# Interface mutations in an antibody Fv modelled against a response regulatory domain

The target is a response regulatory domain-containing protein from Actinomycetes.

Target sequence: MIRIMLLDDQPLLRNGFRTLLDAEDDMQVVAEGADGQEGLALARQHRPDLALVDIQMPVMDGIETTRRVAADPELAEMRVVILTNYGFDEYVFHALRAGAAGFLVKDIEPADLLHSVRVAARGDALLAPSITRMLISRYVAQPLGPEASGGWRS

Starting antibody Fv, with H: for the heavy chain and L: for the light chain, each numbered sequentially: VH: QVQLQESGPGLVKPSETLSVTCTVSGGSINSILSEWGWIRQPPGKGLEWIGSIINSTITYYNPSLKSRVTISVDTSKNQFSLKLSSVTAADTAVYYCARYDLSLKKRKKRSFWELETHWGQGTLVTVSS VL: DIQMTQSPSTLSASVGDSVTITCRASQSILVYLAWYQQKPGKAPKLLIYKASYLRSGVPSRFSGSGSGTEFTLTISSLQPDDFATYYCQQDYDLTFTFGQGTKLEIK

Backbone model:
């Protein structure tokens, strides 16, 4: 049973994700919160395996929430995955540096979200397909030469 | 192997603009998992972070230098550059470029993002008449 | 801005000694502190990140600890190669402030 916490300040979106996750035999949403401060208290109380955390929340945003989870020894086993609406250039680096295991965008298909939760719960890291495509597009945009075309090895 | 090499003017007159370029080899400057920074060190003194750029577009500057600093990227040459305007003798320093990378590592069957750093060798820029 | 203050400014010790360098932040930085070693004429080298995580290839005689506002770097069983200047740096926020440095002199 994968025990999940959801943090998002939009109740309708949070309820939709909860319904999707709770329908799975191997998943249970054990806590929900609207901000990171509430999320930290709930995480200490319920000890979820995984937190799906939006970036833009009142009181404490998802980046700061990730920082505080990473700094708390009682939460060392919990994985944080960012799940957010917004574009991502400055947030991807900062979220992963803060200790997030992965970064997902809310436009993800339901089946892909369920797969991503299972991947993260077994200890693997994850980047959303849209972020992977952005990395690939940068290689295509580079000036072409033998050295520049070897990008995936670096 | 990512390698960074600074090139700069060596000597700049007071009130002019100091310009240093970092040439990157062995990797792309356009990585969203990398931060590219400028750090300086006046002779015999400590390290001062000047600024950084992420994803070729998002810049962060030391507030004490922000009014005089520009960091830019030339993706066609795989280079990023520092310009510091209105220099004085206090801007005499060794200028380092650096790459801060996030790479995926496994430890105890768990994956995590580890910070790695790569620095250039530094280039001295002297501000003198 | 988050200010970082190191102590002592200079430290003398003999080979085989253990030494501790302290870094204090002007506000909580949680665990987001790095330690660098710099030898004369060389670029700084990352030793420790997130207060206590030893980078691959760094000898285990280096260790870091602390959270919040107070952090330490400990070097046990000093070797001649450990003569250097050591810097802390906060990477909690986007100002990336360095401490002023601690010069470790081997007797």
């Amino acid at each position: 049973m994968i025990r999940i916490m959801l943090l998002d300040d939009q109740p309708l979106l949070r309820n939709g994700f909860r319904t999707l996750l709770d329908a799975e035999d191997d998943m249970q949403v054990v806590a929900e919160g609207a901000d990171g401060q509430e999320g930290l208290a709930l995480a200490r109380q319920h000890r979820p395996d995984l937190a799906l955390v939006d970036i833009q929340m009142p009181v404490m945003d998802g980046i700061e929430t990730t920082r505080r989870v990473a700094a708390d020894p009682e939460l060392a086993e919990m994985r944080v995955v960012i799940l957010t609406n917004y574009g991502f250039d400055e947030y991807v680096f900062h979220a992963l540096r803060a200790g997030a295991a992965g970064f997902l965008v809310k436009d993800i298909e339901p089946a892909d979200l369920l797969h991503s939760v299972r991947v993260a719960a077994r200890g693997d890291a994850l980047l959303a397909p849209s972020i992977t495509r952005m990395l690939i597009s940068r290689y295509v945009a580079q000036p072409l030469g033998p050295e520049a075309s070897g990008g995936w090895r670096s | 192997q990512v390698q960074l090499q600074e090139s700069g003017p060596g000597l700049v007159k007071p009130s002019e603009t100091l310009s240093v370029t970092c040439t990157v080899s062995g990797g792309s400057i356009n990585s969203i998992l990398s931060e590219w920074g400028w750090i300086r060190q006046p002779p015999g003194k400590g390290l001062e972070w000047i600024g950084s750029i992420i994803n070729s577009t998002i810049t962060y500057y030391n507030p004490s230098l922000k009014s005089r600093v520009t960091i830019s990227v030339d993706t066609s040459k795989n280079q990023f550059s520092l310009k510091l305007s209105s220099v004085t003798a206090a801007d005499t320093a060794v200028y380092y470029c650096a790459r801060y990378d996030l790479s995926l590592k496994k430890r105890k069957k768990r994956s995590f993002w580890e910070l790695e750093t790569h620095w250039g060798q530094g280039t001295l820029v002297t501000v003198s008449s | 801005d988050i200010q970082m203050t190191q102590s002592p400014s200079t430290l003398s010790a003999s080979v085989g000694d253990s030494v501790t360098i302290t870094c204090r932040a002007s506000q909580s930085i949680l665990v987001y502190l790095a330690w660098y070693q710099q030898k004369p004429g060389k670029a700084p080298k990352l030793l420790i990140y997130k207060a206590s995580y030893l980078r691959s290839g760094v000898p285990s005689r280096f260790s870091g600890s602390g959270s919040g506002t107070e952090f330490t770097l400990t070097i046990s069983s000093l070797q001649p190669d450990d003569f250097a200047t050591y810097y802390c740096q906060q990477d909690y926020d986007l100002t990336f402030t360095f401490g002023q440095g601690t010069k470790l002199e081997i007797k």

The structures and binding effects described here are all computed estimates, and only experiments could confirm them.

## CDR-H3 and CDR-L3 near Arg79, His94 and Ala125

The mutant H:S111L + L:L94Y is predicted to bind better than the starting design. H:Ser111 lies in CDR-H3, where its backbone hydrogen-bonds to the target's Arg79 and Gly123 while the residue packs against Asp124 and Ala125. Leucine keeps all of these contacts. In CDR-L3, L:Leu94 rests on the target's His94, and so does the tyrosine that replaces it. Nearby, H:Tyr60 gains a hydrogen bond to His94. Both new side chains are larger, so they may cover more of the target's surface, but the pair does not show which one matters. Both mutations carry forward into the current lead.

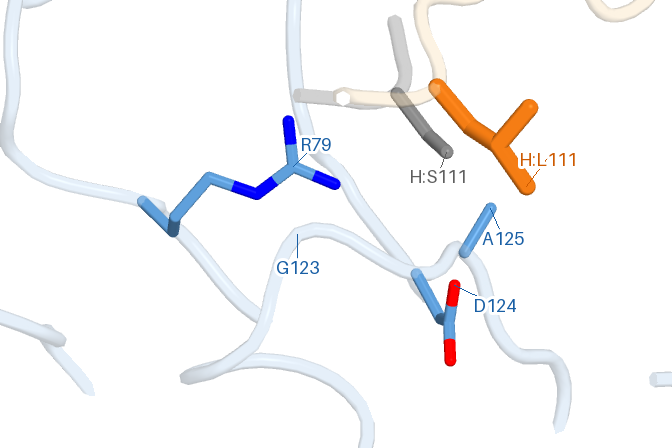
Close-up of H:S111L, with the old side chain gray, the new one orange and the target's Arg79, Gly123, Asp124 and Ala125 blue. The close-ups each come from a single predicted structure, whose polar contacts are dashed; only those that persist from model to model count as bonds in the text.

The mutant H:L104T + H:R110N leaves predicted binding essentially unchanged from the current lead. In CDR-H3, H:Leu104 packs on the target's Ala125, whereas threonine only grazes Ala125 and Gly150. H:Arg110 forms a salt bridge with Glu77 but also sits close to Arg79, which has the same charge. Asparagine still packs on Arg79 and Gly123, without either charge effect. Losing an attraction and a repulsion together may roughly balance out. The lead stays as it is.

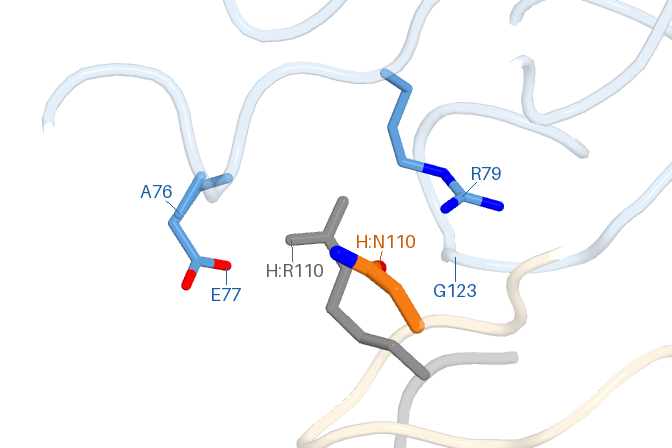
Close-up of H:R110N beside the target's Ala76, Glu77, Arg79 and Gly123.

## CDR-H1 position 33 with CDR-L3

The mutant H:L33W + L:Y94H is strongly disfavored by the calculation relative to the current lead. H:Leu33, in CDR-H1, makes only light contact with the target's Phe93, Leu96 and Leu135. Tryptophan packs on Leu96, Leu127 and Gly151 instead. The histidine at L:94 still packs on the target's His94. The binder also shifts in its modelled position, and H:Arg110 no longer packs on Gly123. Tryptophan is much bulkier than leucine and may push the chains out of their earlier fit, though the histidine could contribute too. Neither mutation is kept.

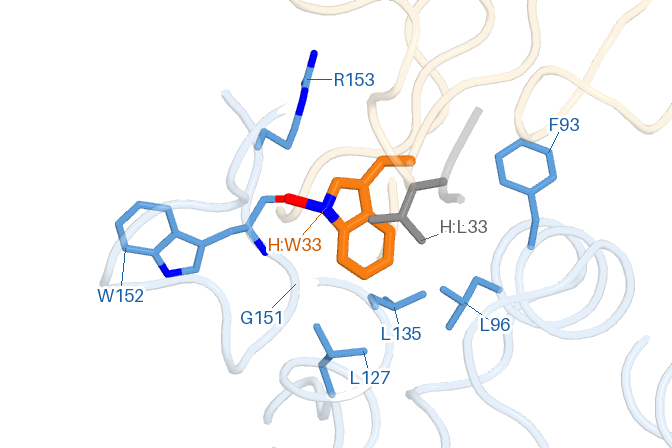
Close-up of H:L33W beside the target's Phe93, Leu96, Leu127, Leu135, Gly151, Trp152 and Arg153.

The mutant H:L33I + L:Y92P is less likely to bind than the current lead, by the model. Isoleucine at H:33 packs on the target's Leu135 and Arg138, so that position gains contact. L:Tyr92, in CDR-L3, starts with more to lose: its side chain hydrogen-bonds to Glu64 and packs on Glu64 and Arg67, while its backbone hydrogen-bonds to Arg67. Proline retains only the backbone bond. H:Trp113 also loses its hydrogen bond to the backbone of Ala101. Proline has no polar group or aromatic ring to replace tyrosine's, which may account for part of the loss. The lead is unchanged.

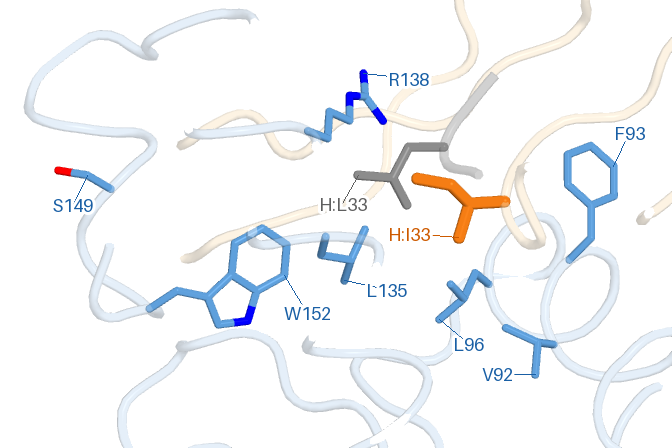
Close-up of H:L33I beside the target's Val92, Phe93, Leu96, Leu135, Arg138, Ser149 and Trp152.

## CDR-L1 position 32 and the middle of CDR-H3

The mutant H:K105R + L:Y32F is favored by the calculation over the current lead. H:Lys105 has no steady contact with the target, and neither does the arginine that replaces it. In CDR-L1, L:Tyr32 packs on the target's Arg67 and Ala98 and hydrogen-bonds to the backbone of both. Phenylalanine keeps the packing and gives up the hydrogen bonds. The contacts alone therefore do not explain the gain. One possibility is that a less polar ring pays a smaller price for leaving water. Both mutations join the lead.

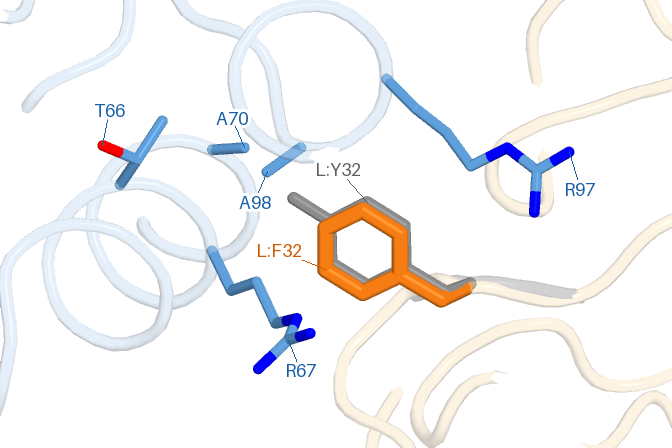
Close-up of L:Y32F beside the target's Thr66, Arg67, Ala70, Arg97 and Ala98.

For the mutant H:L102T + L:D91N, predicted binding is far weaker than for the current lead. H:Leu102, in CDR-H3, packs on the target's Phe93, Leu96 and Arg97, but threonine barely reaches Leu96. L:Asp91 only brushes Arg97, as does asparagine, which lacks the negative charge. The binder shifts, and H:Trp113 loses both its packing on Ala101 and its hydrogen bond to that residue's backbone. Threonine is smaller and more polar than leucine, so it probably covers this largely nonpolar patch poorly. The share due to L:D91N remains unknown, and both mutations are dropped.

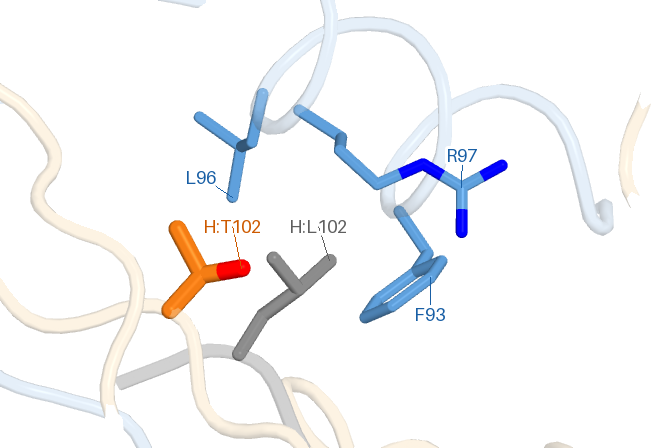
Close-up of H:L102T beside the target's Phe93, Leu96 and Arg97.

## CDR-H1 positions 32 and 35, and CDR-H3 with CDR-L1

The mutant H:I32W + H:E35Y is predicted to bind worse than the current lead. H:Ile32 packs on the target's Val92 and Ile136, and tryptophan spreads over Asp89, Val92, Met134 and Trp152. H:Glu35 packs on Phe93 and forms a salt bridge with Arg97; tyrosine keeps only the packing. As the binder shifts, the backbone of L:Asp91 gains a hydrogen bond to Arg97, while H:Trp113 leaves Ala101 and L:Tyr92 no longer packs on Glu64. Losing a negative charge opposite Arg97 may hurt, but the two mutations are not separated. The lead remains the same.

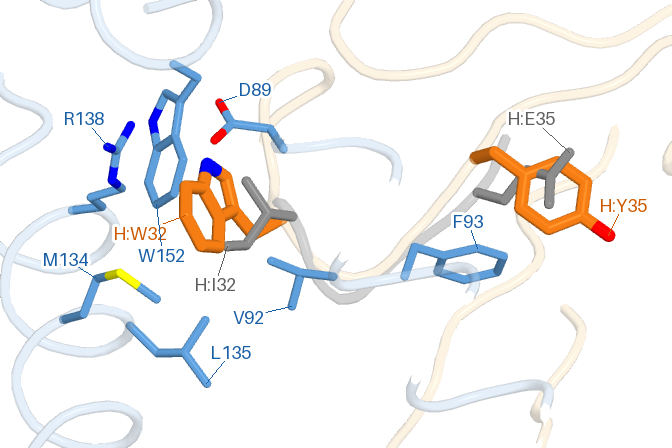
Close-up of H:I32W and H:E35Y beside the target's Asp89, Val92, Phe93, Met134, Leu135, Arg138 and Trp152.

The mutant H:L102F + L:L30Y is much less likely to bind than the current lead, by the model. Phenylalanine at H:102 packs on the same Phe93, Leu96 and Arg97 as leucine does. In CDR-L1, L:Leu30 packs on the target's Arg67, Arg68 and Ala71; tyrosine gives up Arg67 but adds a hydrogen bond to Arg68. H:Tyr100 also gains packing on Phe93. These contacts do not explain so large a loss. A bulkier side chain may simply fit less well at one or both positions. Neither mutation is retained.

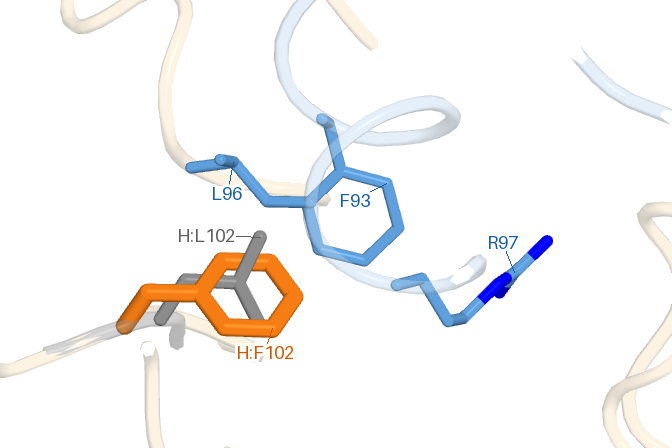
Close-up of H:L102F beside the target's Phe93, Leu96 and Arg97.

## CDR-H2 and its neighbours in CDR-H1, CDR-H3 and CDR-L1

The mutant H:I32T + H:I54F is disfavored by the calculation against the current lead. Threonine at H:32 has no steady contact with the target, so the packing on Val92 and Ile136 disappears. In CDR-H2, H:Ile54 packs on Phe93, and phenylalanine adds Asp89 and Glu90. The binder shifts: H:Leu111 gains packing on Ala125, but H:Trp113 loses its packing and hydrogen bond at Ala101. The loss of nonpolar contact at H:32 is a plausible contributor. The lead is not altered.

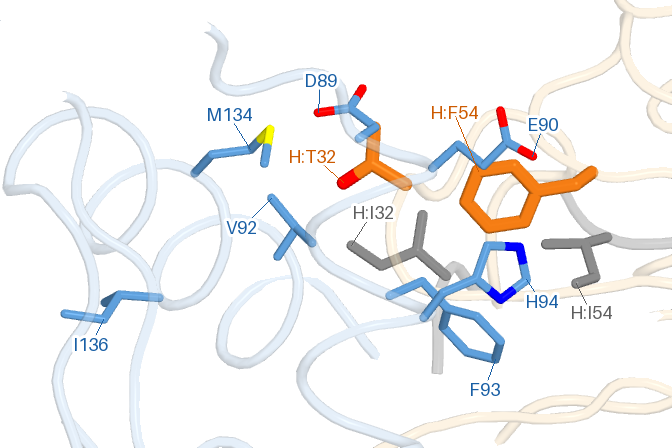
Close-up of H:I32T and H:I54F beside the target's Asp89, Glu90, Val92, Phe93, His94, Met134 and Ile136.

The mutant H:F112G + L:V31I comes out level with the current lead in predicted binding. H:Phe112, in CDR-H3, barely meets the target's Arg79 and Leu127, and glycine meets nothing. In CDR-L1, L:Val31 packs on Ala71, and the longer isoleucine reaches Ala70 as well. The binder shifts slightly in register with the target or elsewhere in its placement, and H:Leu111 gains packing on Ala125. With so little contact to lose at H:112, a small net effect is reasonable. Neither mutation is adopted here.

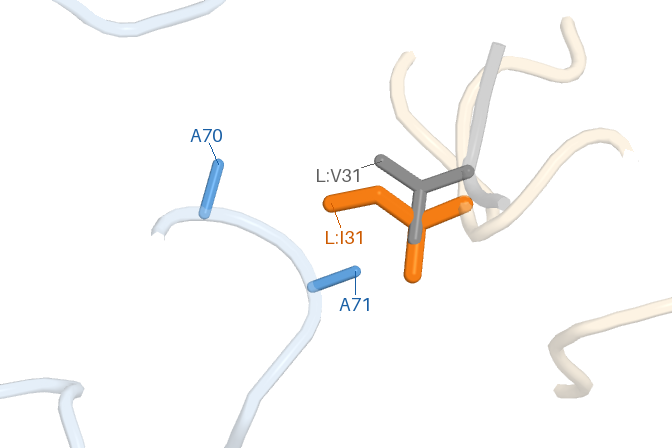
Close-up of L:V31I beside the target's Ala70 and Ala71.

The mutant H:I54L + L:V31I is predicted to bind better than the current lead. Leucine at H:54 packs on the target's Phe93 and His94, where isoleucine packs on Phe93 alone. Isoleucine at L:31 again covers Ala70 and Ala71. H:Trp113 gains packing on Ala125, and L:Asp91 gains a salt bridge and a backbone hydrogen bond to Arg97. In exchange, H:Glu35 loses its salt bridge with Arg97, and L:Phe96 no longer packs there. The added nonpolar contact may help, although the pair does not divide the credit. Both mutations enter the lead.

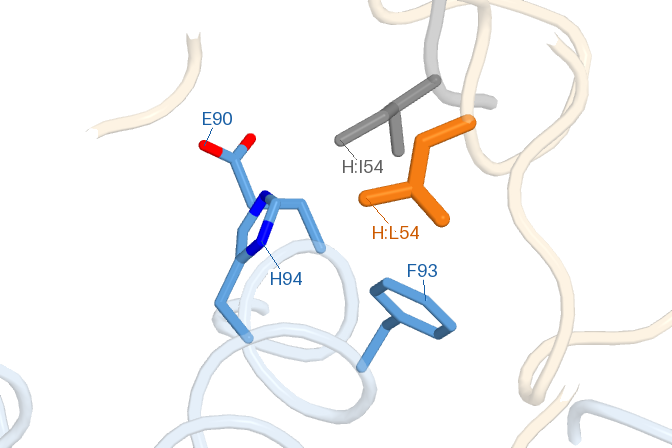
Close-up of H:I54L beside the target's Glu90, Phe93 and His94.

With the mutant H:S56G + H:F112G, predicted binding holds steady against the current lead. H:Ser56, in CDR-H2, has no steady contact with the target before or after the change. H:Phe112 only grazes Arg79, and glycine loses even that. The side chain of H:Asn55 gains a hydrogen bond to the backbone of Asp89. Both mutated positions seem to lie outside the main contact surface. The lead stands.

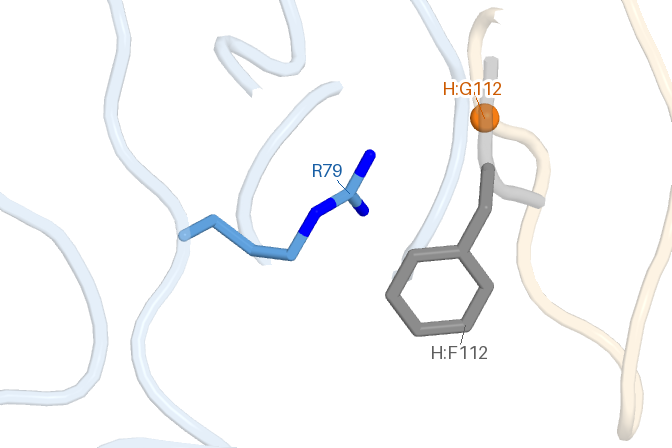
Close-up of H:F112G beside the target's Arg79.

The mutant H:S34A + H:S56G is rated about equal to the current lead. H:Ser34, in CDR-H1, barely touches the target's Phe93, and alanine does the same. H:56 is still without steady contact as glycine. Small changes at positions with so little contact would be expected to matter little. Neither is carried forward.

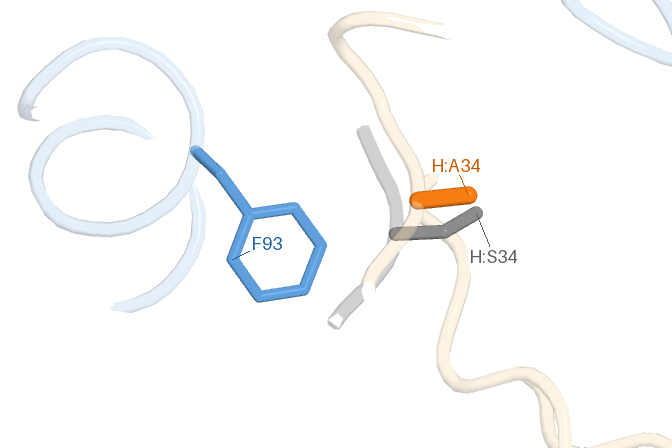
Close-up of H:S34A beside the target's Phe93.

The mutant H:S34A + H:I58T shows no real change in predicted binding from the current lead. H:Ile58, in CDR-H2, packs on the target's Glu90, whereas threonine hydrogen-bonds to it. The side chain of H:Arg110 also gains a hydrogen bond to the backbone of Glu77. At H:58, a polar contact with a charged residue may make up for the lost packing. The lead keeps serine and isoleucine.

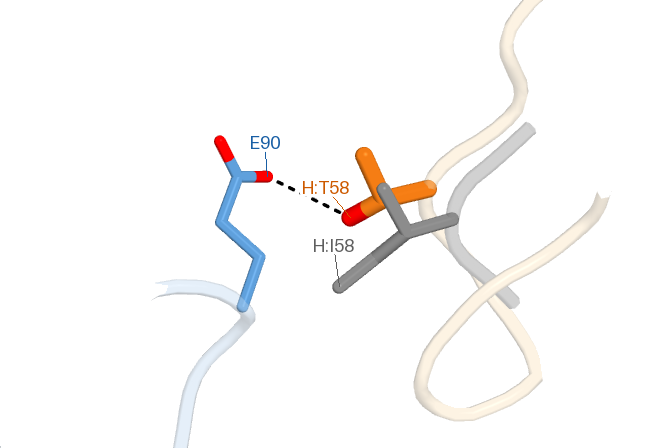
Close-up of H:I58T beside the target's Glu90.

## CDR-H3 positions 102 and 104 with CDR-H1 and CDR-L1

The mutant H:S31A + H:L104Y is predicted to bind worse than the current lead. H:Ser31 barely meets the target's Tyr139, and alanine is no different. At H:104, leucine and tyrosine both pack on Ala125. The binder shifts, bringing H:Leu33 onto Leu96, H:Leu54 onto Glu90 and the side chain of H:Arg110 into a hydrogen bond with the backbone of Glu77. However, H:Trp113 loses its packing on Ala101 and Ala125 and its hydrogen bond to the backbone of Ala101. The bulk of tyrosine may disturb this neighbouring contact. Both mutations are set aside.

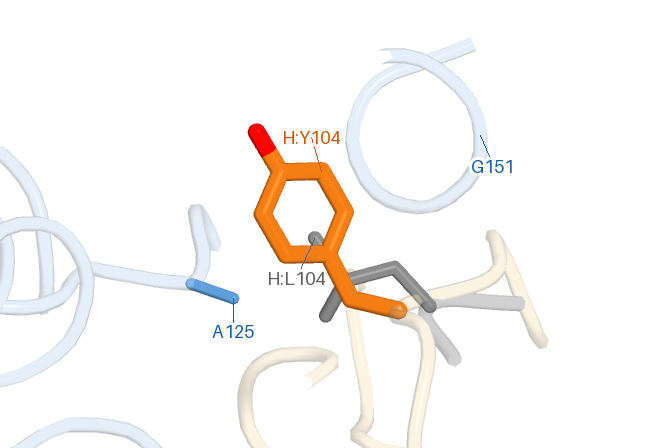
Close-up of H:L104Y beside the target's Ala125 and Gly151.

For the mutant H:L102Y + L:F32Y, predicted binding is weaker than for the current lead. Tyrosine at H:102 still packs on the target's Phe93, Leu96 and Arg97. Tyrosine at L:32 packs on Arg67 and Ala98 and regains hydrogen bonds to their backbones. H:Glu35 recovers its salt bridge with Arg97, yet H:Trp113 leaves Ala101, and Arg97 loses hydrogen bonds from the side chain of L:Lys50 and the backbone of L:Asp91. The added polar groups may not repay the cost of burying them. The lead stays unchanged.

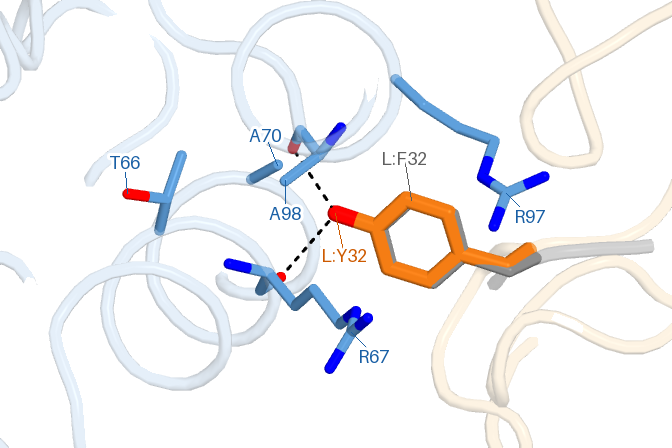
Close-up of L:F32Y beside the target's Thr66, Arg67, Ala70, Arg97 and Ala98.

## The complex as a whole

The overall best design is the current lead, which carries H:S111L, L:L94Y, H:K105R, L:Y32F, H:I54L and L:V31I. It is predicted to bind far better than the starting design.

Final design: VH: QVQLQESGPGLVKPSETLSVTCTVSGGSINSILSEWGWIRQPPGKGLEWIGSILNSTITYYNPSLKSRVTISVDTSKNQFSLKLSSVTAADTAVYYCARYDLSLRKRKKRLFWELETHWGQGTLVTVSS VL: DIQMTQSPSTLSASVGDSVTITCRASQSILIFLAWYQQKPGKAPKLLIYKASYLRSGVPSRFSGSGSGTEFTLTISSLQPDDFATYYCQQDYDYTFTFGQGTKLEIK

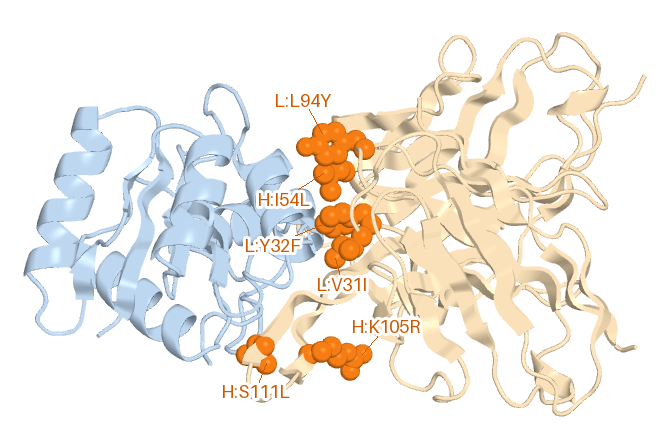
The whole final complex, with the target pale blue, the binder pale orange and the side chains that differ from the starting design shown as orange spheres.

## What this target wants from a binder

The predictions favor a nonpolar heavy-chain centre against the target's Phe93, His94, Leu96 and Arg97. Leucine is the best choice seen at H:102: threonine, phenylalanine and tyrosine there all belong to weaker mutants, though each has a partner mutation. Leucine also looks suitable at H:54 and H:111. Isoleucine at H:32 and leucine at H:33 are best left alone, since no pair that changes them improves on the lead.

H:Trp113 is never mutated, but several weaker mutants lose some of its contact with Ala101, so its surroundings deserve care. Bulk at H:104 is a risk, while threonine there appears tolerable.

On the light chain, the predictions favor nonpolar side chains at L:31 and L:32, facing Ala70, Ala71, Arg67 and Ala98. They also favor tyrosine at L:94 against His94, and at L:92 for Glu64 and Arg67. Negative charge near Arg97, from L:Asp91 or H:Glu35, seems worth keeping, although no mutant tests it alone.

Positions H:34, H:56, H:58 and H:112 tolerate the changes tried, so they offer room for other needs but little expected gain. What to avoid is extra bulk or polarity in the packed centre, even when the contacts appear to survive.